# Side chains at the interface of a minibinder and FliJ

The target was the flagellar protein FliJ from Eubacteriales.

Target sequence: MKKFHFSMEMVLRYQEQRLDALRAEHAAAIARTREQETVVDRLTQSFRSVNEEYRVRKAHGMTVADAMGYDLMLRTQEKEIQAAAKALEELRRVEDQKREAVIAAKRDKATIEKLKEKKLDAYHKQEQKNEEQMIDEFVSAARVVSRMAH

Starting binder sequence: GRTERIADESSDKLFDLFDRLEASGPTPEDIEELLEELEEAYEEFRAQTADLEGDEELEDVETLFWAVKQFLEALRASQ

All structures and binding effects described here were inferred by computation, and none was measured.

## The polar contacts and their neighbours

Step 1 combined Asp8Phe and Trp66Val. In the starting binder, the first incumbent, Asp8 formed a salt bridge with target Lys118, and Trp66 lay against target Arg18 and Asp108. Compared with the incumbent, the pair produced equivalent predicted binding and was not kept. Neither new residue held a steady contact, and binder Glu57 also lost its bridge to target Lys118. These interactions apparently contributed little.

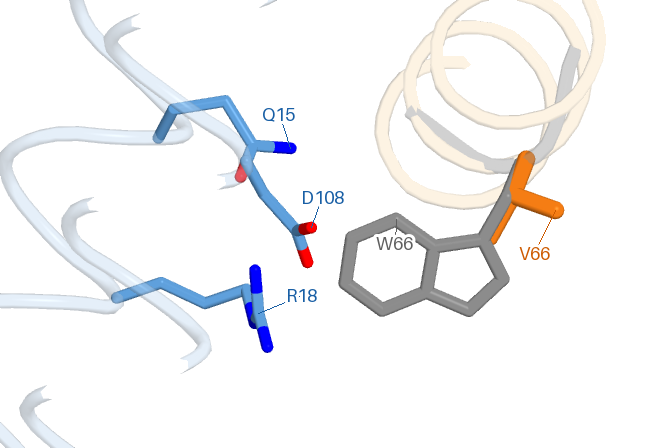
Trp66Val near target Gln15, Arg18 and Asp108, with the old side chain gray, the new one orange and target residues blue. Here and below, any dashes link polar atoms that lie close in one sampled model; only those that persist from model to model count as bonds in the text.

Step 2 made the edit Glu56Gln, removing a charge that had paired with target Lys114. Given this edit, the binder was expected to bind no differently, and the incumbent stayed. Gln56 found no lasting partner, and binder Trp66 left target Asp108. Exposed salt bridges often add little because water competes for both charges, which may have applied here.

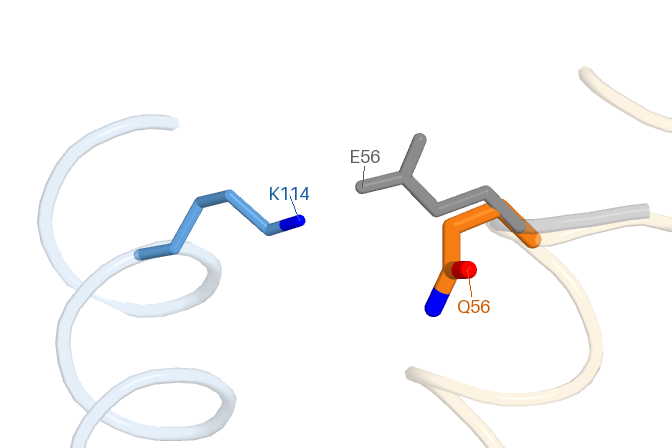
Glu56Gln beside target Lys114.

Step 3 paired Gln70Ser with Phe71Tyr. The glutamine had hydrogen-bonded to target Gln15, and the phenylalanine had rested on target Met10 and Tyr14. When both edits were introduced, modelled binding was essentially unchanged, so neither was retained. Ser70 only grazed target Tyr14, while Tyr71 kept the ring's partners and added target Val11. Several contacts shifted elsewhere, but preserving an aromatic ring probably preserved the local fit.

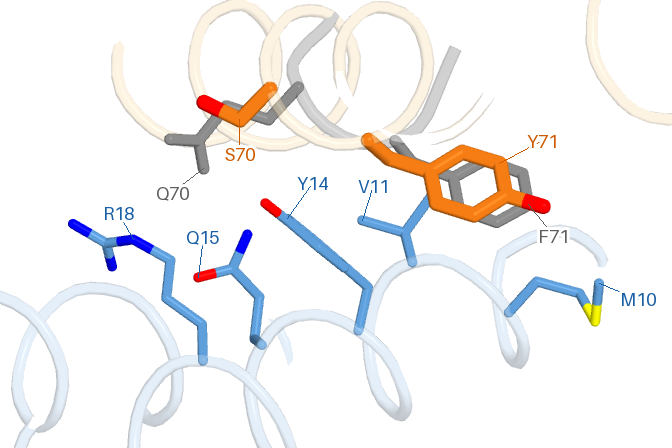
Phe71Tyr and Gln70Ser with target Met10, Val11, Tyr14, Gln15 and Arg18.

Step 4, Asp12Ala, removed the carboxylate that bridged to target Lys119. The edit left predicted affinity as it was and was set aside. Ala12 had no stable contact. Binder Phe15 gained packing against target Phe6 and Leu115, while the binder's third helix lost some against target Ile112 and Leu115. Either the bridge mattered little or the rearrangement compensated.

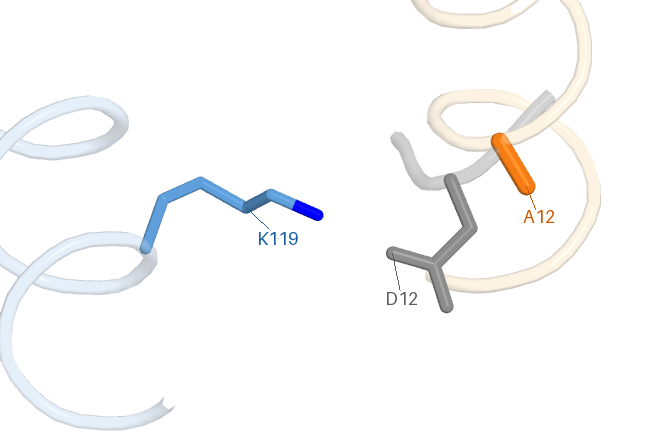
Asp12Ala beside target Lys119.

Step 5, Asp12Glu, lengthened that same partner of target Lys119. Relative to the incumbent, it gave equivalent computed binding and was not adopted. Glu12 maintained the bridge, although binder Glu57 lost its own to target Lys118. With alanine and glutamate both tolerated, position 12 seemed undemanding.

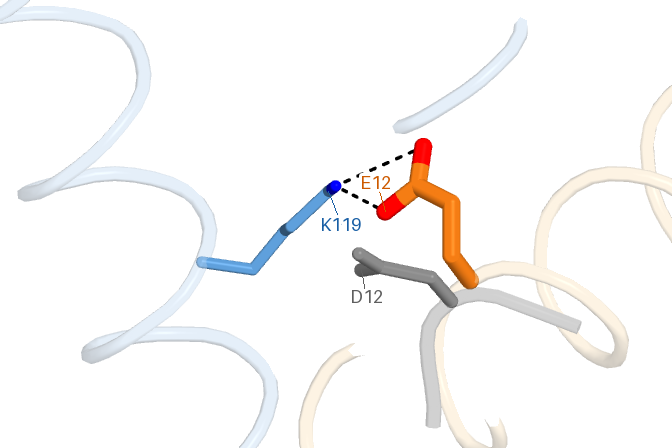
Asp12Glu beside target Lys119.

## The helical faces and their margins

Step 6, Ala67Met, enlarged a small residue that touched target Ile112. With methionine there, the binder was predicted to bind about as well as before, so alanine stayed. Met67 reached target Gln15, Asp108, Thr111 and Ile112, while binder Leu64 lost its contact with target Ile112. The cost of ordering a flexible side chain may have cancelled the benefit of its wider reach.

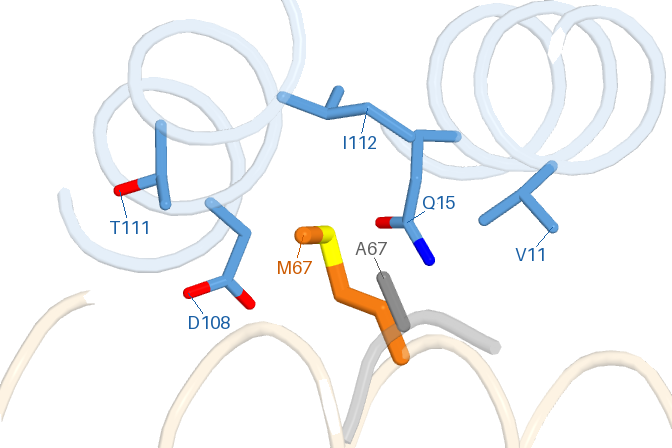
Ala67Met among target Val11, Gln15, Asp108, Thr111 and Ile112.

Step 7, Phe71Arg, replaced the ring lying on target Met10 and Tyr14. When it was introduced into the incumbent, predicted binding weakened, and the edit was rejected. Arg71 still touched both residues, along with target Val11. A charged group is costly to withdraw from water, and this largely nonpolar patch probably offered little in return.

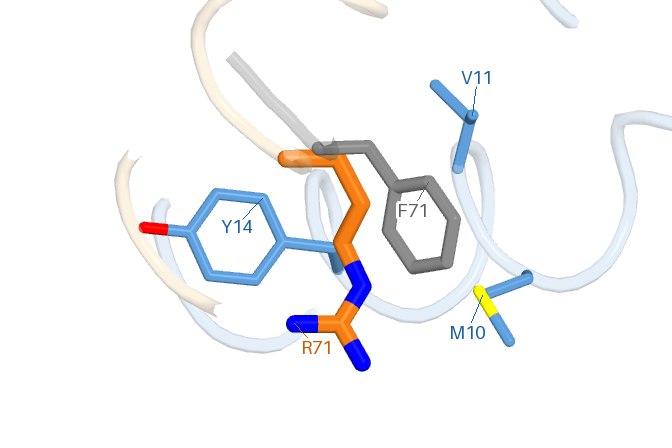
Phe71Arg against target Met10, Val11 and Tyr14.

Step 8, Ala23Glu, altered a first-helix residue with no persistent target contact. It left computed affinity about the same and was not carried forward. Glu23 also went without a partner, which likely explained the indifference.

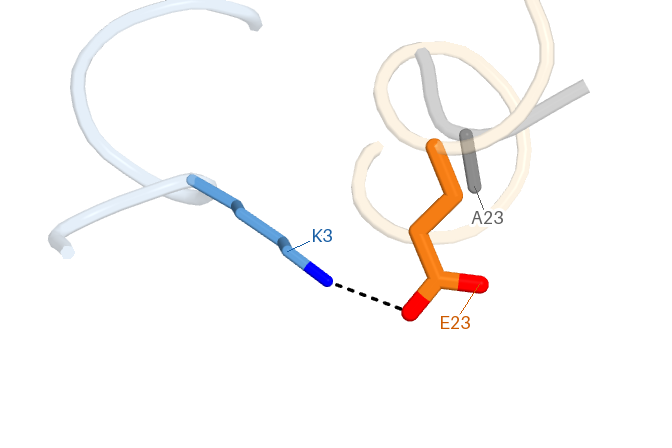
Ala23Glu shown with target Lys3.

Step 9 joined Gln70Ser to Ala74Gln. The original residues had supplied a hydrogen bond to target Gln15 and packing against target Tyr14, respectively. The pair produced modelled binding equivalent to that of the incumbent, which remained. Ser70 again brushed target Tyr14, and Gln74 leaned on that ring as alanine had. Two variants had now lost the hydrogen bond without evident cost, suggesting that it was dispensable.

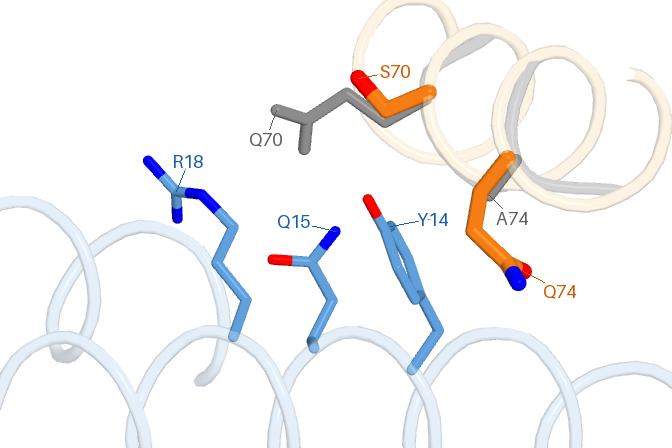
Gln70Ser and Ala74Gln near target Tyr14, Gln15 and Arg18.

Step 10, Ala67Leu, returned to the alanine facing target Ile112. Given leucine, the binder was expected to bind better, and this variant became the incumbent. Leu67 contacted target Asp108 and Ile112. Elsewhere, binder Phe15 gained target Phe6 and Leu115, binder Glu22 hydrogen-bonded to target His5, and some third-helix contacts lapsed. Similar shifts had accompanied neutral edits, so leucine itself was the likelier cause. Branched and less flexible than methionine, it may have filled the space at a lower cost.

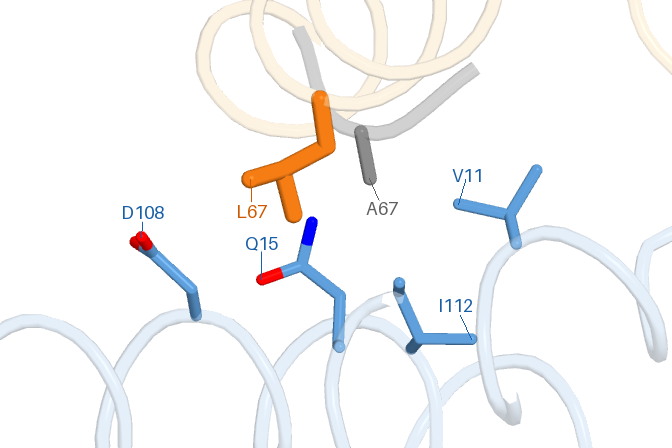
Ala67Leu among target Val11, Gln15, Asp108 and Ile112.

Step 11, Phe18Leu, replaced a ring that now lay against target Ser7, Met8, Met10 and Val11. When the edit entered the incumbent, predicted binding improved, and it was carried forward alongside Leu67. Leu18 retained all those partners except Met10. Binder Asp19 gained a hydrogen bond to target His5 as binder Glu22 lost one, and binder Asp12 gave up its bridge to target Lys119. The smaller hydrophobic side chain perhaps let the first helix settle more comfortably against the target's loop.

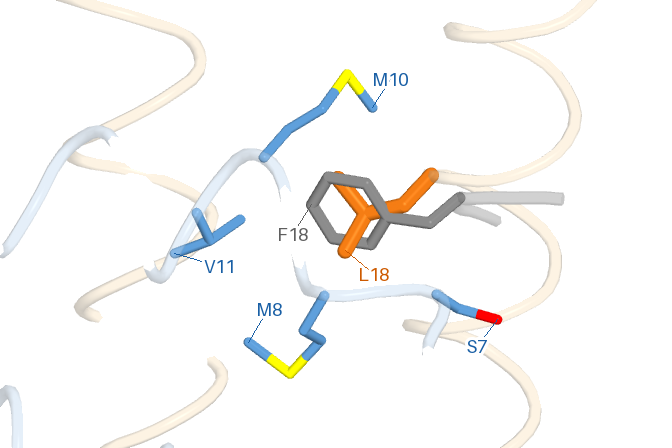
Phe18Leu with target Ser7, Met8, Met10 and Val11.

Step 12 tried Phe71Arg in this new background, where the ring covered target Met10, Val11 and Tyr14. The edit greatly weakened predicted affinity and was discarded. The complex could not be modelled reliably, so no new contacts could be assigned. Together with step 7, the result suggested that this patch needed an uncharged, hydrophobic partner.

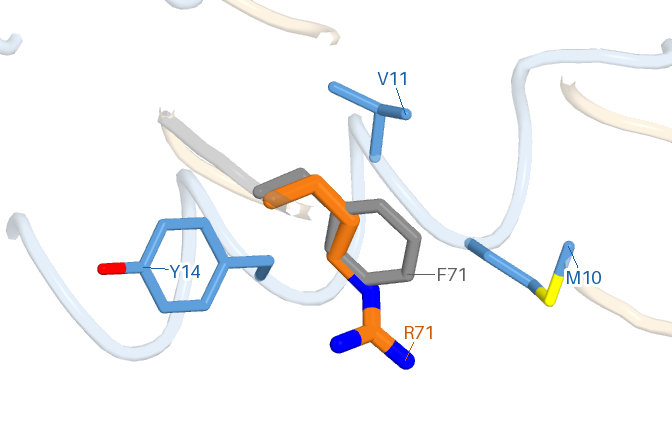
The Phe71Arg variant laid onto the earlier design's pose, with target Met10, Val11 and Tyr14.

Step 13 combined Leu18Glu and Leu67Arg. The first leucine had touched target Ser7, Met8 and Val11, and the second target Asp108 and Ile112. Compared with the incumbent, the pair produced looser computed binding, so both leucines stayed. Glu18 hydrogen-bonded to the backbone of target Met8 but lost target Val11. Arg67 bridged to target Asp108 yet approached the like charge of target Arg18. Repulsion and partial burial of charges plausibly outweighed the new polar bonds, though neither edit's share could be separated.

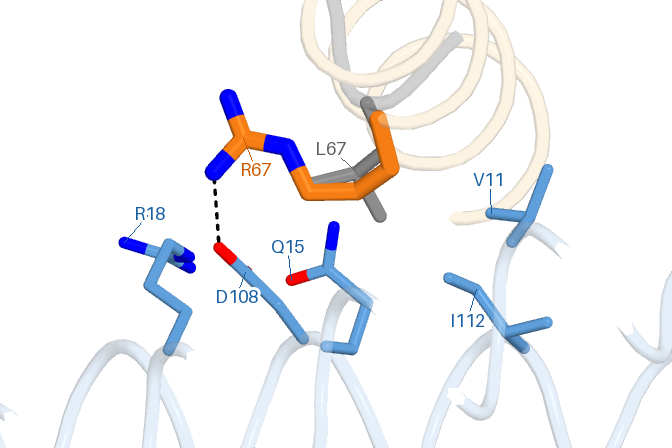
Leu67Arg among target Val11, Gln15, Arg18, Asp108 and Ile112.

## Along the target helix from Asp108 to Lys119

Step 14, Phe15Glu, replaced a ring touching target Ser7, Met8, Leu115 and Lys119. With this edit, the binder was predicted to bind no differently, and phenylalanine was retained. Glu15 kept target Ser7 and formed a salt bridge with target Lys119, but abandoned the two hydrophobic partners. The bridge may have offset the lost packing.

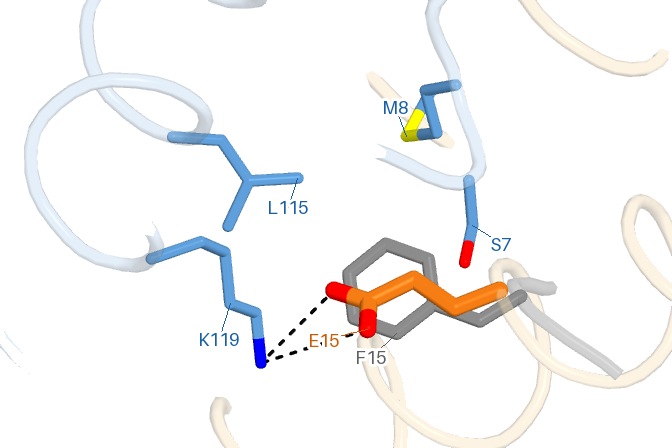
Phe15Glu with target Ser7, Met8, Leu115 and Lys119.

Step 15, Thr63Leu, changed a residue resting on target Thr111. When it was introduced, modelled binding was essentially unchanged, and the incumbent stood. Leu63 added contact with target Asp108, while binder Leu64 lost target Thr111. Packing seemed merely to have been redistributed between neighbours.

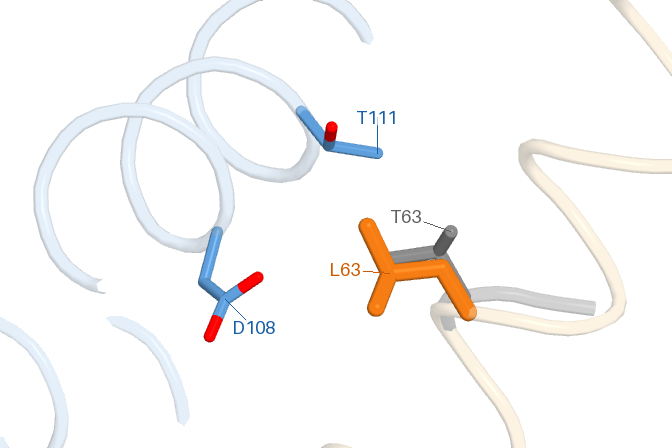
Thr63Leu beside target Asp108 and Thr111.

Step 16 paired Ser11Ile with Trp66Arg, at two positions that lacked steady target contacts in the incumbent. The pair improved predicted affinity, and both edits were kept. Ile11 settled against target Leu115, Arg66 formed a salt bridge with target Asp108, and binder Phe15 regained target Phe6. Added hydrophobic contact and complementary charge were both plausible reasons, but neither edit was tested alone.

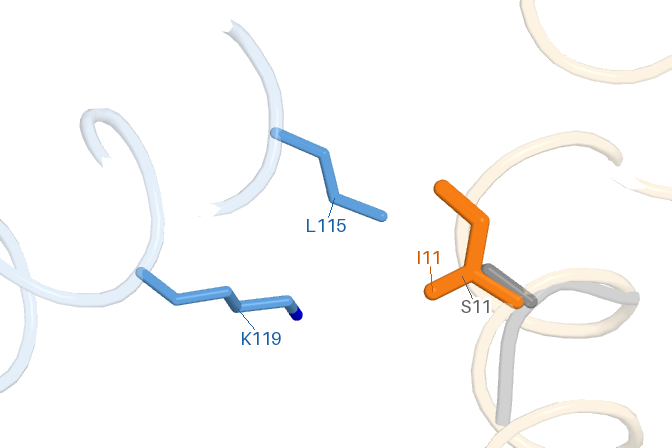
Ser11Ile near target Leu115 and Lys119.

Step 17 repeated Phe15Glu, now that the ring reached target Phe6 as well as Ser7, Met8, Leu115 and Lys119. Against the updated incumbent, it produced equivalent predicted binding and was not taken up. Glu15 again touched target Ser7 and bridged to target Lys119, while binder Asp8 paired with target Lys118. The exchange of packing for charge pairing again appeared roughly even.

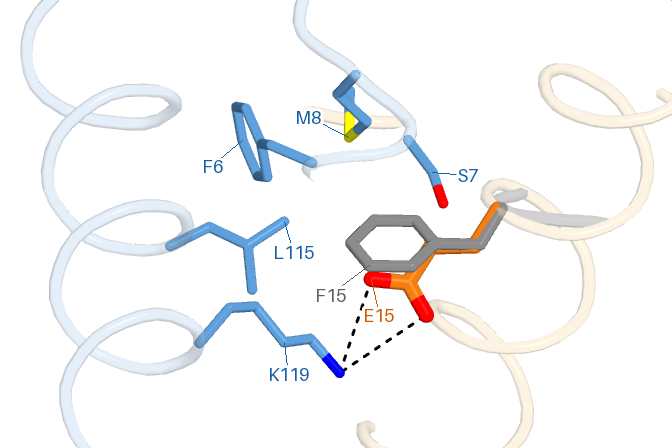
Phe15Glu with target Phe6, Ser7, Met8, Leu115 and Lys119.

Step 18 combined Phe15Met, replacing that same ring, with Leu67Tyr, replacing the leucine against target Asp108 and Ile112. Given both edits, the binder was expected to bind far worse, and they were rejected. Met15 kept all the ring's partners. Tyr67 kept the leucine's and added hydrogen bonds to target Asp108, including its backbone, but binder Gln70 lost its packing against target Tyr14 and Arg18. Since position 15 had tolerated glutamate, crowding by the bulky tyrosine was the likelier cause. However, the edits were not separated, and the contacts did not explain so large a loss.

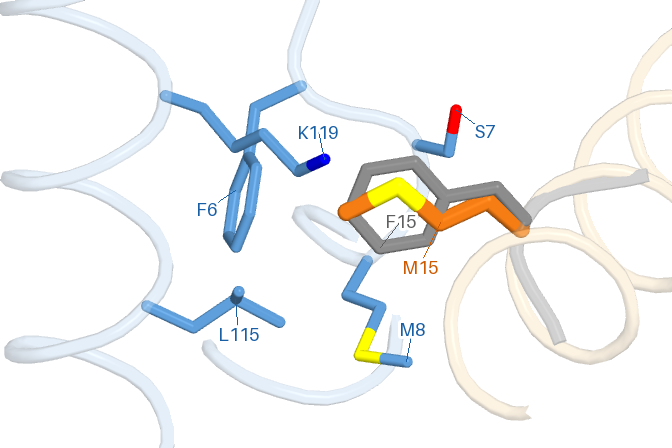
Phe15Met with target Phe6, Ser7, Met8, Leu115 and Lys119.

## The whole interface

The best design was the incumbent from step 16, carrying Ser11Ile, Phe18Leu, Trp66Arg and Ala67Leu. Its predicted binding was far better than that of the starting design, and its interface was modelled with confidence.

Final binder sequence: GRTERIADESIDKLFDLLDRLEASGPTPEDIEELLEELEEAYEEFRAQTADLEGDEELEDVETLFRLVKQFLEALRASQ

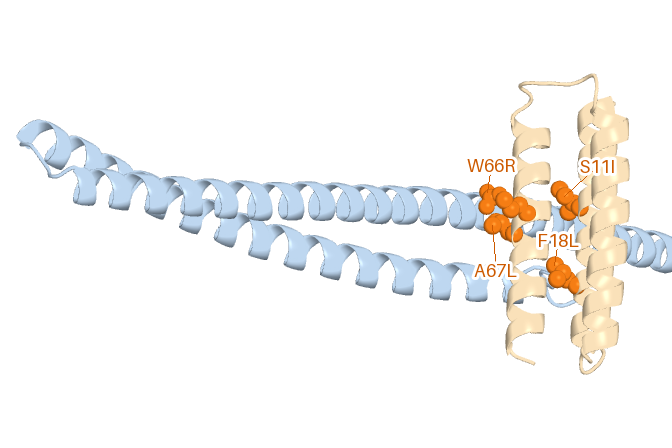
The whole final complex, with the target pale blue, the binder pale orange and side chains that differ from the start as orange spheres.

The predictions favored well-fitted hydrophobic side chains at three binder positions. Position 71 suited an aromatic ring against target Met10, Val11 and Tyr14. Position 67 suited leucine against target Ile112, where methionine offered no gain over alanine. Position 18 preferred leucine to phenylalanine beside target Ser7, Met8 and Val11. Around these, isoleucine at position 11 facing target Leu115 and arginine at position 66 facing target Asp108 were favored as a pair.

Binder position 15 accepted either a ring or a glutamate paired with target Lys119, and the edits tried at binder positions 8, 12, 23, 56, 63, 70 and 74 made little difference. The predictions argued against arginine at position 71, against charging positions 18 and 67 together, and against tyrosine at 67 combined with methionine at 15. Overall, they favored covering the target's nonpolar patches with side chains of suitable size over simply adding contacts or hydrogen bonds.